# A nanobody against an Anaerolineae PTS EIIB domain

The binder covers a surface made of the target's N-terminus, its last helix and tail, and neighbouring loops and short helical stretches. The target is a PTS EIIB type-2 domain-containing protein from Anaerolineae, possibly just one domain of it.

Target sequence: MRIIIISGCSAGVAHSKMITAALRKELESRQFEVAVEEHGGWGSPKRIDSEFIRTADLVILVTAIRIMGMERFQHLPIYKEEVHKALMNPKETVDKALEMLQNVKKE

Starting nanobody: QVQLVESGGGLVQAGGSLRLSCAASGFTDRIYAAHWYRQAPGKEREWVAAINWSNGNTHYADSVKGRFTISRDNAKNTVYLQMNSLKPEDTAVYYCNVRALGRGFRPAEYWGQGTQVTVSA

All structures here are computed, and every binding outcome is judged from those models rather than measured. Numbering is sequential along each chain, not an antibody scheme.

Initially, the binder's Tyr32 in CDR1 and Arg99 in CDR3 meet the target's Asp57. Other CDR3 residues lie along the last helix, while CDR2 rests near the target's His75 and Pro77. Each candidate carries one or more binder mutations and is compared with the parent sequence, the best design so far.

## The target's tail and last helix

Our model suggests that Ser54 to Asn, in CDR2, does not affect recognition of the target. Serine only grazes the target's Val104 and Lys105. Asparagine packs against Val104 and hydrogen-bonds to the backbone of the target's Leu101, but with no net benefit, so serine stays.

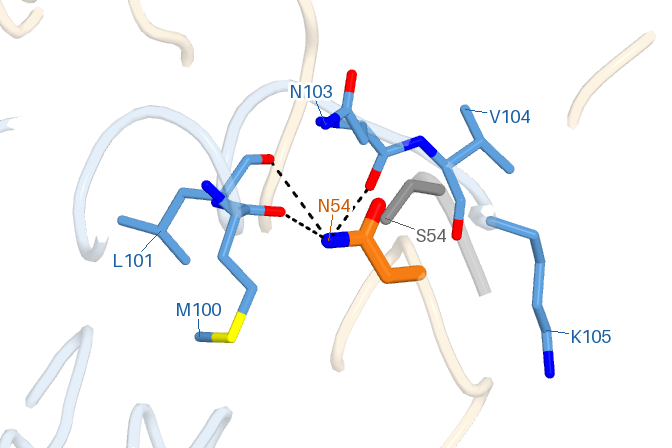
Ser54 to Asn near the target's Leu101, Val104 and Lys105, with the old side chain gray, the new one orange and target residues blue. Dashes in these pictures mark polar contacts in a single prediction; some don't hold up in repeat predictions, and the text doesn't count them.

If the binder is mutated from Phe105 to Leu, in CDR3, it is predicted to bind much more strongly. Phenylalanine lies against the target's Leu98, Glu99 and Gln102, whereas leucine meets Asp95, Leu98 and Glu99. The binder's His35 and Arg99 also gain contacts with the target's Asp57, so the smaller side chain may let the nanobody seat better. This becomes the parent sequence.

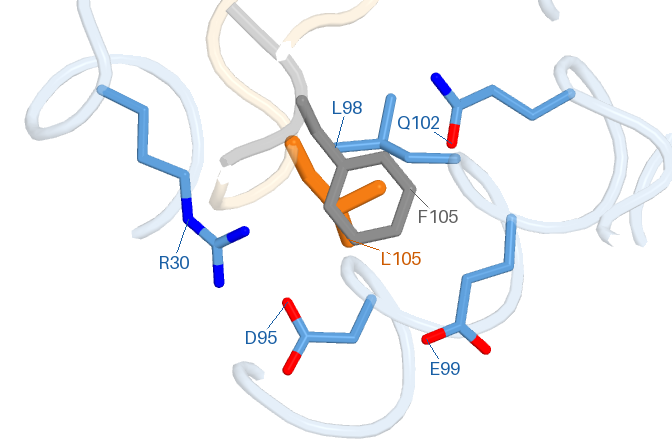
Phe105 to Leu beside the target's Asp95, Leu98, Glu99 and Gln102.

Leu101 to Asp, also in CDR3, seems to hurt predicted binding badly. Leucine nestles against the target's Phe32, Leu98 and Gln102, and with aspartate the model cannot place the binder reliably. A carboxylate is probably too costly to bury on this largely nonpolar patch.

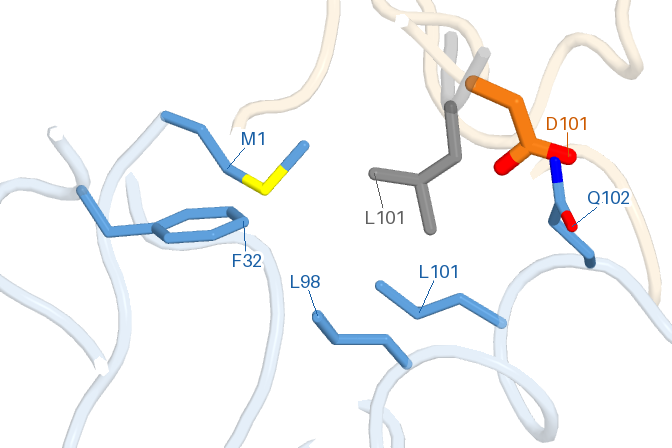
Leu101 to Asp, overlaid on the parent's pose, near the target's Phe32, Leu98 and Gln102.

With Leu105 to Asp, the binder is expected to bind far less readily. Aspartate still touches the target's Leu98 and forms a salt bridge with the target's Arg30, but it sits close to the target's Asp95. Repulsion there may outweigh the bridge, and the recently gained contacts with Asp57 disappear.

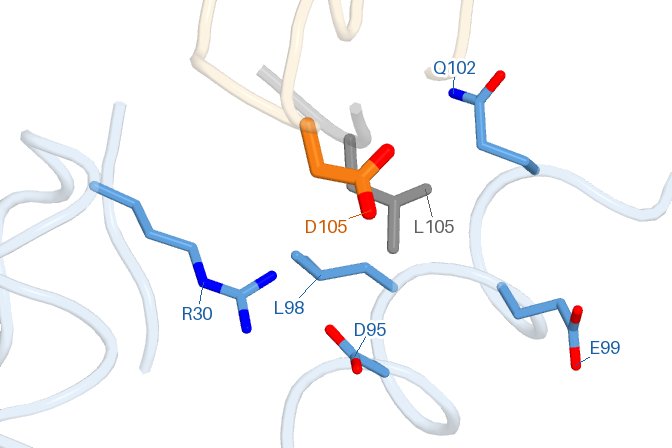
Leu105 to Asp among the target's Arg30, Asp95, Leu98 and Glu99.

## Along CDR3

The model suggests that Arg99 to Ser severely hinders recognition. Arginine makes a salt bridge with the target's Asp57 and a hydrogen bond to its Thr55 backbone. Serine has neither the reach nor the charge, which probably explains why no dependable complex emerges.

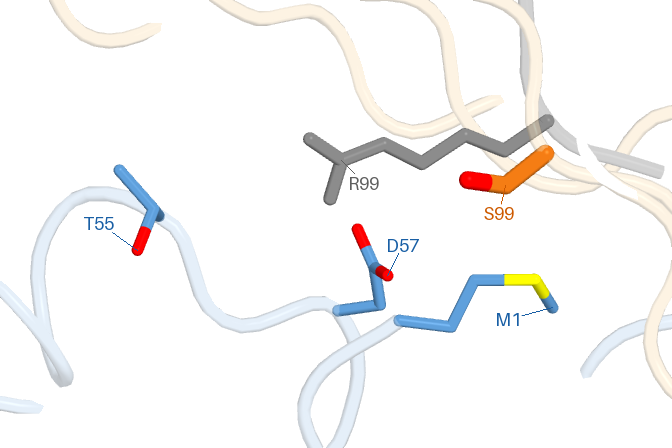
Arg99 to Ser near the target's Thr55 and Asp57.

Given Leu101 to Ile, the binder is predicted to bind more strongly. The side chain keeps the target's Leu98 and Gln102 as partners, trades Phe32 for the target's Leu101, and the binder shifts. Some contacts with Asp57 go, while the binder's Arg30, Asn57 and Gly102 gain hydrogen bonds. Isoleucine's branching near the backbone may favor this seating. The parent sequence takes Ile101.

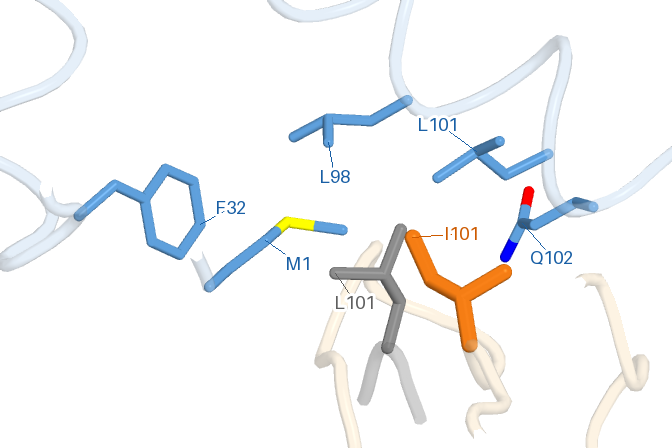
Leu101 to Ile against the target's Phe32, Leu98, Leu101 and Gln102.

Ala108 to Ser seems not to matter for predicted binding. Neither residue makes lasting contact with the target, so the added hydroxyl has little to offer, and alanine stays.

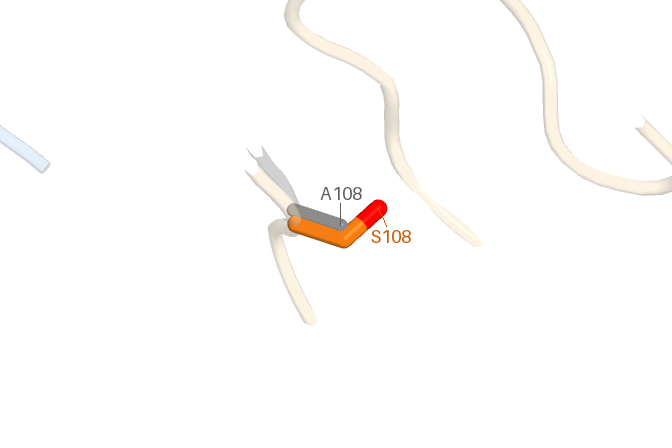
Ala108 to Ser, with no target residue near enough to draw.

## CDR1, CDR2 and their neighbours

Carrying Thr28 to Ile, Asn52 to Leu and Gly102 to Arg together, the next candidate is expected to bind far less readily. Position 28 stays clear of the target. Residue 52 moves from the target's His75 to Leu76 and Pro77, and residue 102 loses its backbone hydrogen bond to the target's Gln102. The binder shifts and sheds other hydrogen bonds, but no single mutation can be blamed.

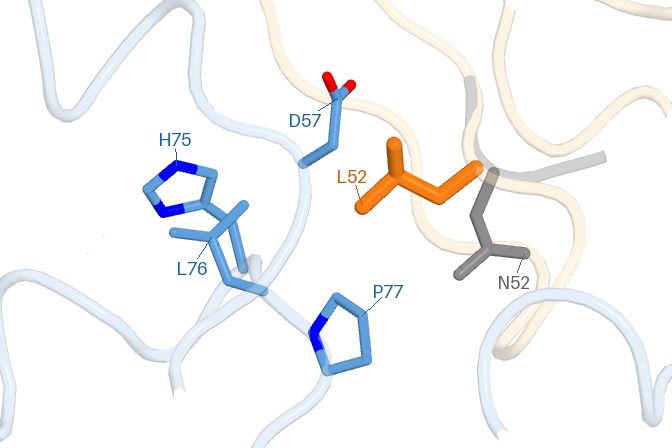
Asn52 to Leu near the target's His75, Leu76 and Pro77, with the old binder overlaid on the new pose.

Our model suggests that Tyr32 to Lys greatly hinders recognition. Tyrosine rests on the target's Met1, Asp57 and Leu101 while hydrogen-bonding to Asp57. Lysine might pair with that aspartate, yet it yields no credible arrangement, suggesting that a positive charge cannot replace the ring and hydroxyl.

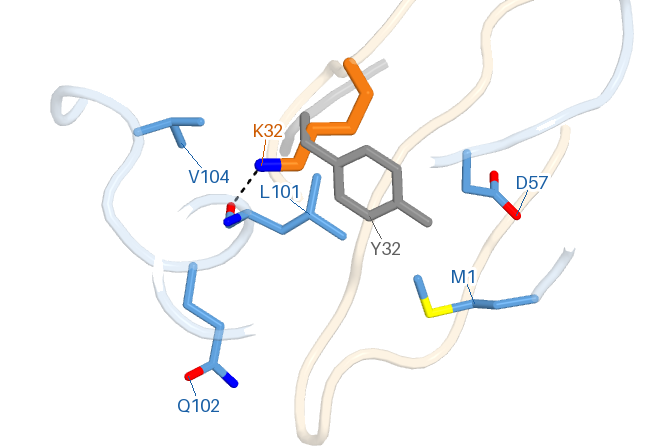
Tyr32 to Lys near the target's Met1, Asp57 and Leu101.

Mutated from Arg30 to Leu, the binder is predicted to bind less strongly. Arginine packs on the target's Gln102 and Val104 and hydrogen-bonds to the backbone of both. Leucine retains only the packing on Gln102, so this edge appears to reward a hydrogen-bonding side chain.

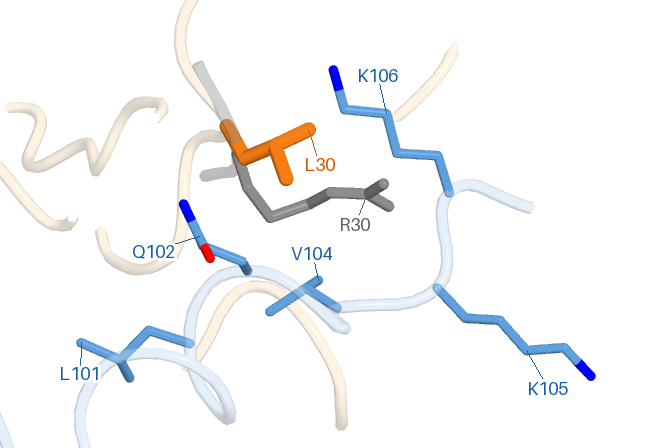
Arg30 to Leu beside the target's Gln102 and Val104.

Ser54 to Gly seems to help predicted binding. Serine by now presses on the target's Val104, which glycine merely brushes. The gains lie elsewhere: the binder's Trp53 reaches Val104, its Ala50 meets the target's His75, and its Tyr37 meets the target's Thr55. Glycine may give CDR2 freedom to settle, and it joins the parent sequence.

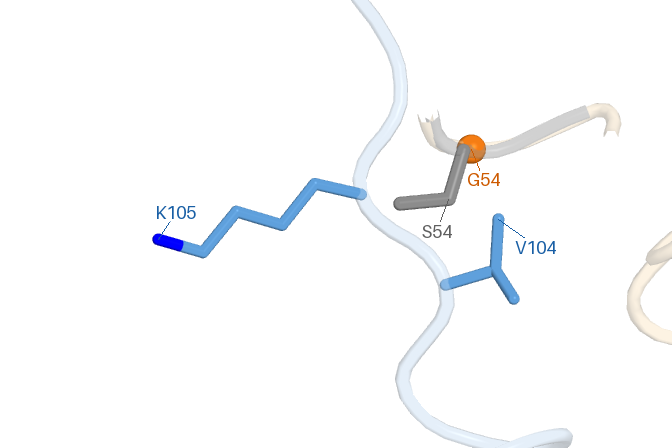
Ser54 to Gly near the target's Val104 and Lys105.

## The centre of the interface

With Tyr32 to Trp, Arg99 to Lys and Leu105 to His combined, the binder is expected to bind far less readily. The model finds no trustworthy placement. Both of the binder's polar partners for the target's Asp57 change at once, a plausible cause, but the histidine's share cannot be separated from theirs.

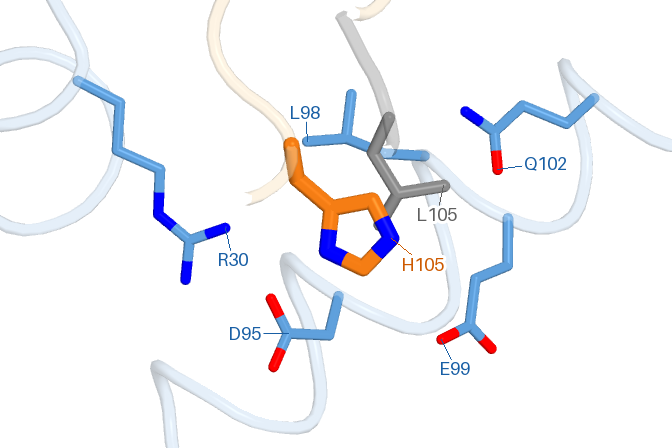
Leu105 to His near the target's Asp95, Leu98, Glu99 and Gln102.

The model suggests that reverting Ile101 to Leu strongly hinders recognition. Both isomers touch the target's Leu98, Leu101 and Gln102, so the local contacts do not explain the drop. Further off, the binder's Arg30 and Trp53 stop packing on the target's Val104, hinting that shape here influences how the other loops sit.

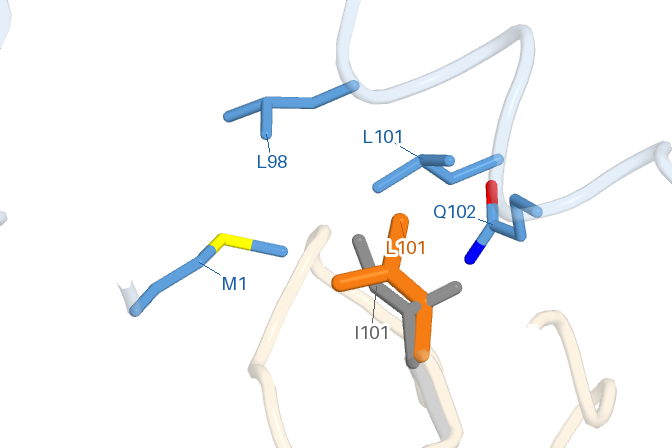
Ile101 to Leu against the target's Leu98, Leu101 and Gln102.

If Ala50 is mutated to Arg, in CDR2, binding is predicted to be much weaker. Alanine fits against the target's His75. Arginine instead hydrogen-bonds to the target's Ala56 backbone, and the binder moves, losing contacts with the target's Val104 and Thr55. The long side chain probably lacks room.

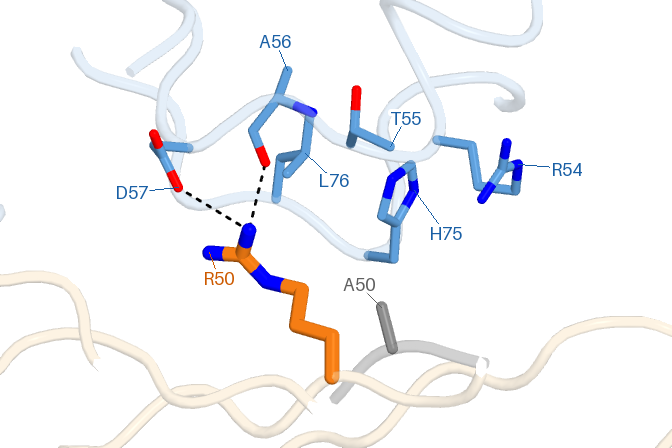
Ala50 to Arg near the target's Thr55, Ala56 and His75.

## The His75 loop and the helix opposite

The combination of Arg30 to Thr, Ala33 to Gly and Asn57 to Gly seems to help predicted binding. Threonine gives up the target's Val104 but packs on Gln102 and hydrogen-bonds to its backbone. Position 33 makes no steady contact either way, and position 57 loses its hydrogen bond to the target's Gln74 backbone. Meanwhile, the binder's Asn52 gains hydrogen bonds to the backbone of the target's His75 and Leu76. The glycines may allow that fit, though credit belongs to the set, and all three enter the parent sequence.

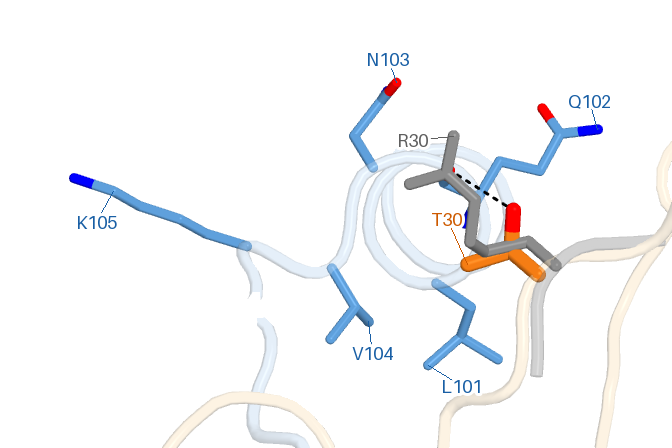
Arg30 to Thr beside the target's Gln102 and Val104.

With Asn52 to Ser, the binder is expected to bind less readily. Serine still touches the target's His75, but the hydrogen bonds to the His75 and Leu76 backbone vanish. Asparagine's longer amide side chain probably holds the two loops together better.

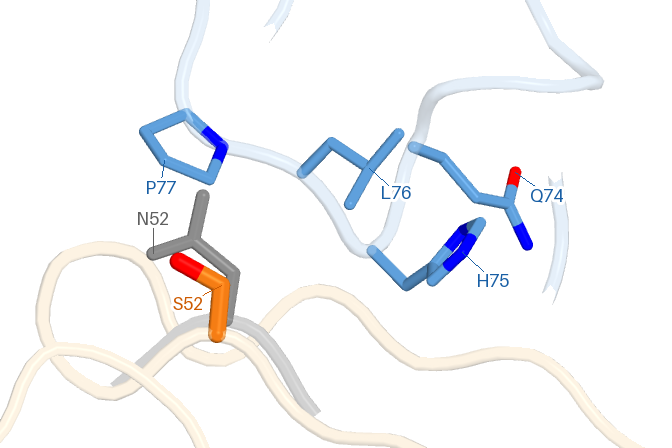
Asn52 to Ser near the target's His75 and Leu76.

Our model suggests that Leu105 to Ser leaves recognition essentially unchanged. Leucine spans the target's Asp95, Leu98, Glu99 and Gln102. Serine packs only on Leu98 but hydrogen-bonds to Gln102, perhaps offsetting this and other lost contacts. A hydrophobic side chain therefore appears optional here, although the parent sequence keeps leucine.

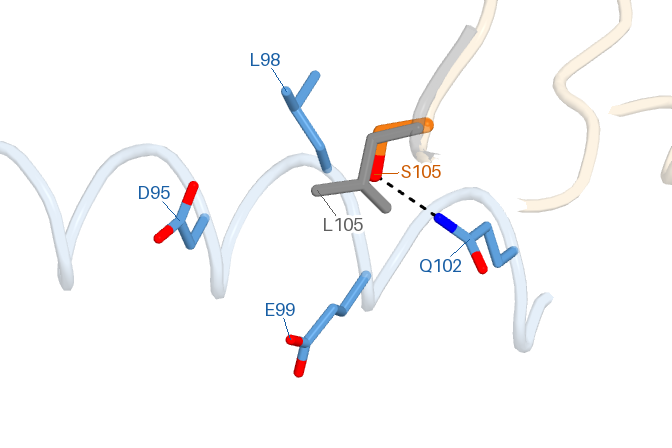
Leu105 to Ser beside the target's Asp95, Leu98, Glu99 and Gln102.

Given Asn52 to Thr, Thr58 to Gln and Leu105 to His, the binder is predicted to bind much less strongly. Residue 58 gains a backbone hydrogen bond to the target's Gln74, and histidine hydrogen-bonds to the target's Gln102 while leaving Glu99. Like serine, threonine at 52 loses the bonds to the target's His75 and Leu76. That may contribute, but this candidate does not isolate it.

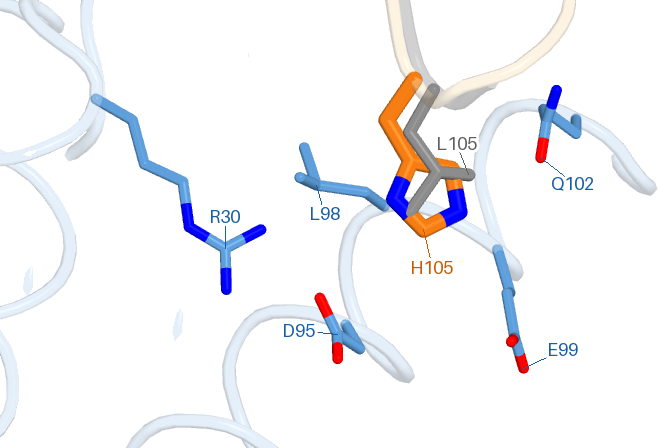
Leu105 to His among the target's Asp95, Leu98 and Gln102.

Together, Asn52 to Arg, Gly54 to Ala and Arg103 to Ser seem to hurt predicted binding. Arginine at 52 leaves the target's His75, packs on Leu76 and Pro77, and hydrogen-bonds to the backbone of the target's Arg54 and Ala56. Alanine meets Pro77, while position 103 stays peripheral. The binder's Tyr32 loses its hydrogen bond to the target's Asp57, so the new contacts may come at the expense of better ones. Individual effects remain unresolved.

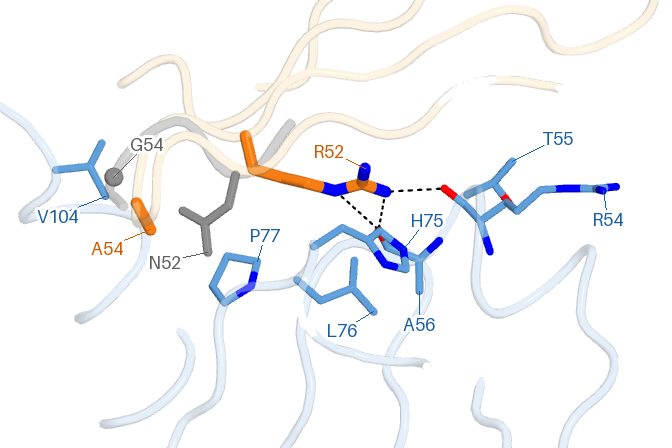
Asn52 to Arg and Gly54 to Ala near the target's Arg54, Ala56, His75, Leu76 and Pro77.

## What this target wants

The best design overall carries Arg30 to Thr, Ala33 to Gly, Ser54 to Gly, Asn57 to Gly, Leu101 to Ile and Phe105 to Leu. Its interface is confidently modelled, and it is predicted to bind far better than the starting nanobody.

Final nanobody: QVQLVESGGGLVQAGGSLRLSCAASGFTDTIYGAHWYRQAPGKEREWVAAINWGNGGTHYADSVKGRFTISRDNAKNTVYLQMNSLKPEDTAVYYCNVRAIGRGLRPAEYWGQGTQVTVSA

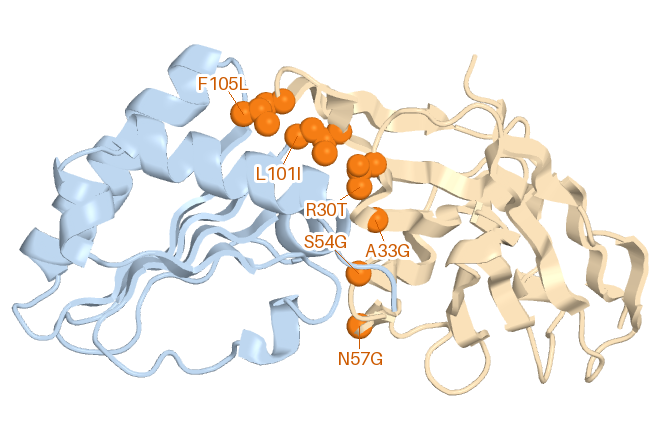
The final complex, with the target pale blue, the binder pale orange and side chains that differ from the start as orange spheres.

The predictions favor a binder that engages the target's Asp57 with both Tyr32 and Arg99, supplying an aromatic ring, a hydroxyl and a long positive side chain. Against the last helix, they favor isoleucine at binder position 101 and a modest, uncharged residue at 105, where leucine and serine fare alike. Binder position 30 appears to need a hydrogen bond to the target's backbone around Gln102.

At the target's His75 loop, the models prefer the binder's Asn52, a small residue at 50 and glycine at 54. Glycines at 33 and 57 are supported only together with Thr30. The predictions argue against aspartate at binder positions 101 or 105, phenylalanine at 105, arginine at 50, and giving up Tyr32 or Arg99. An added hydrogen bond or salt bridge is not enough when the rest of the modelled interface loosens.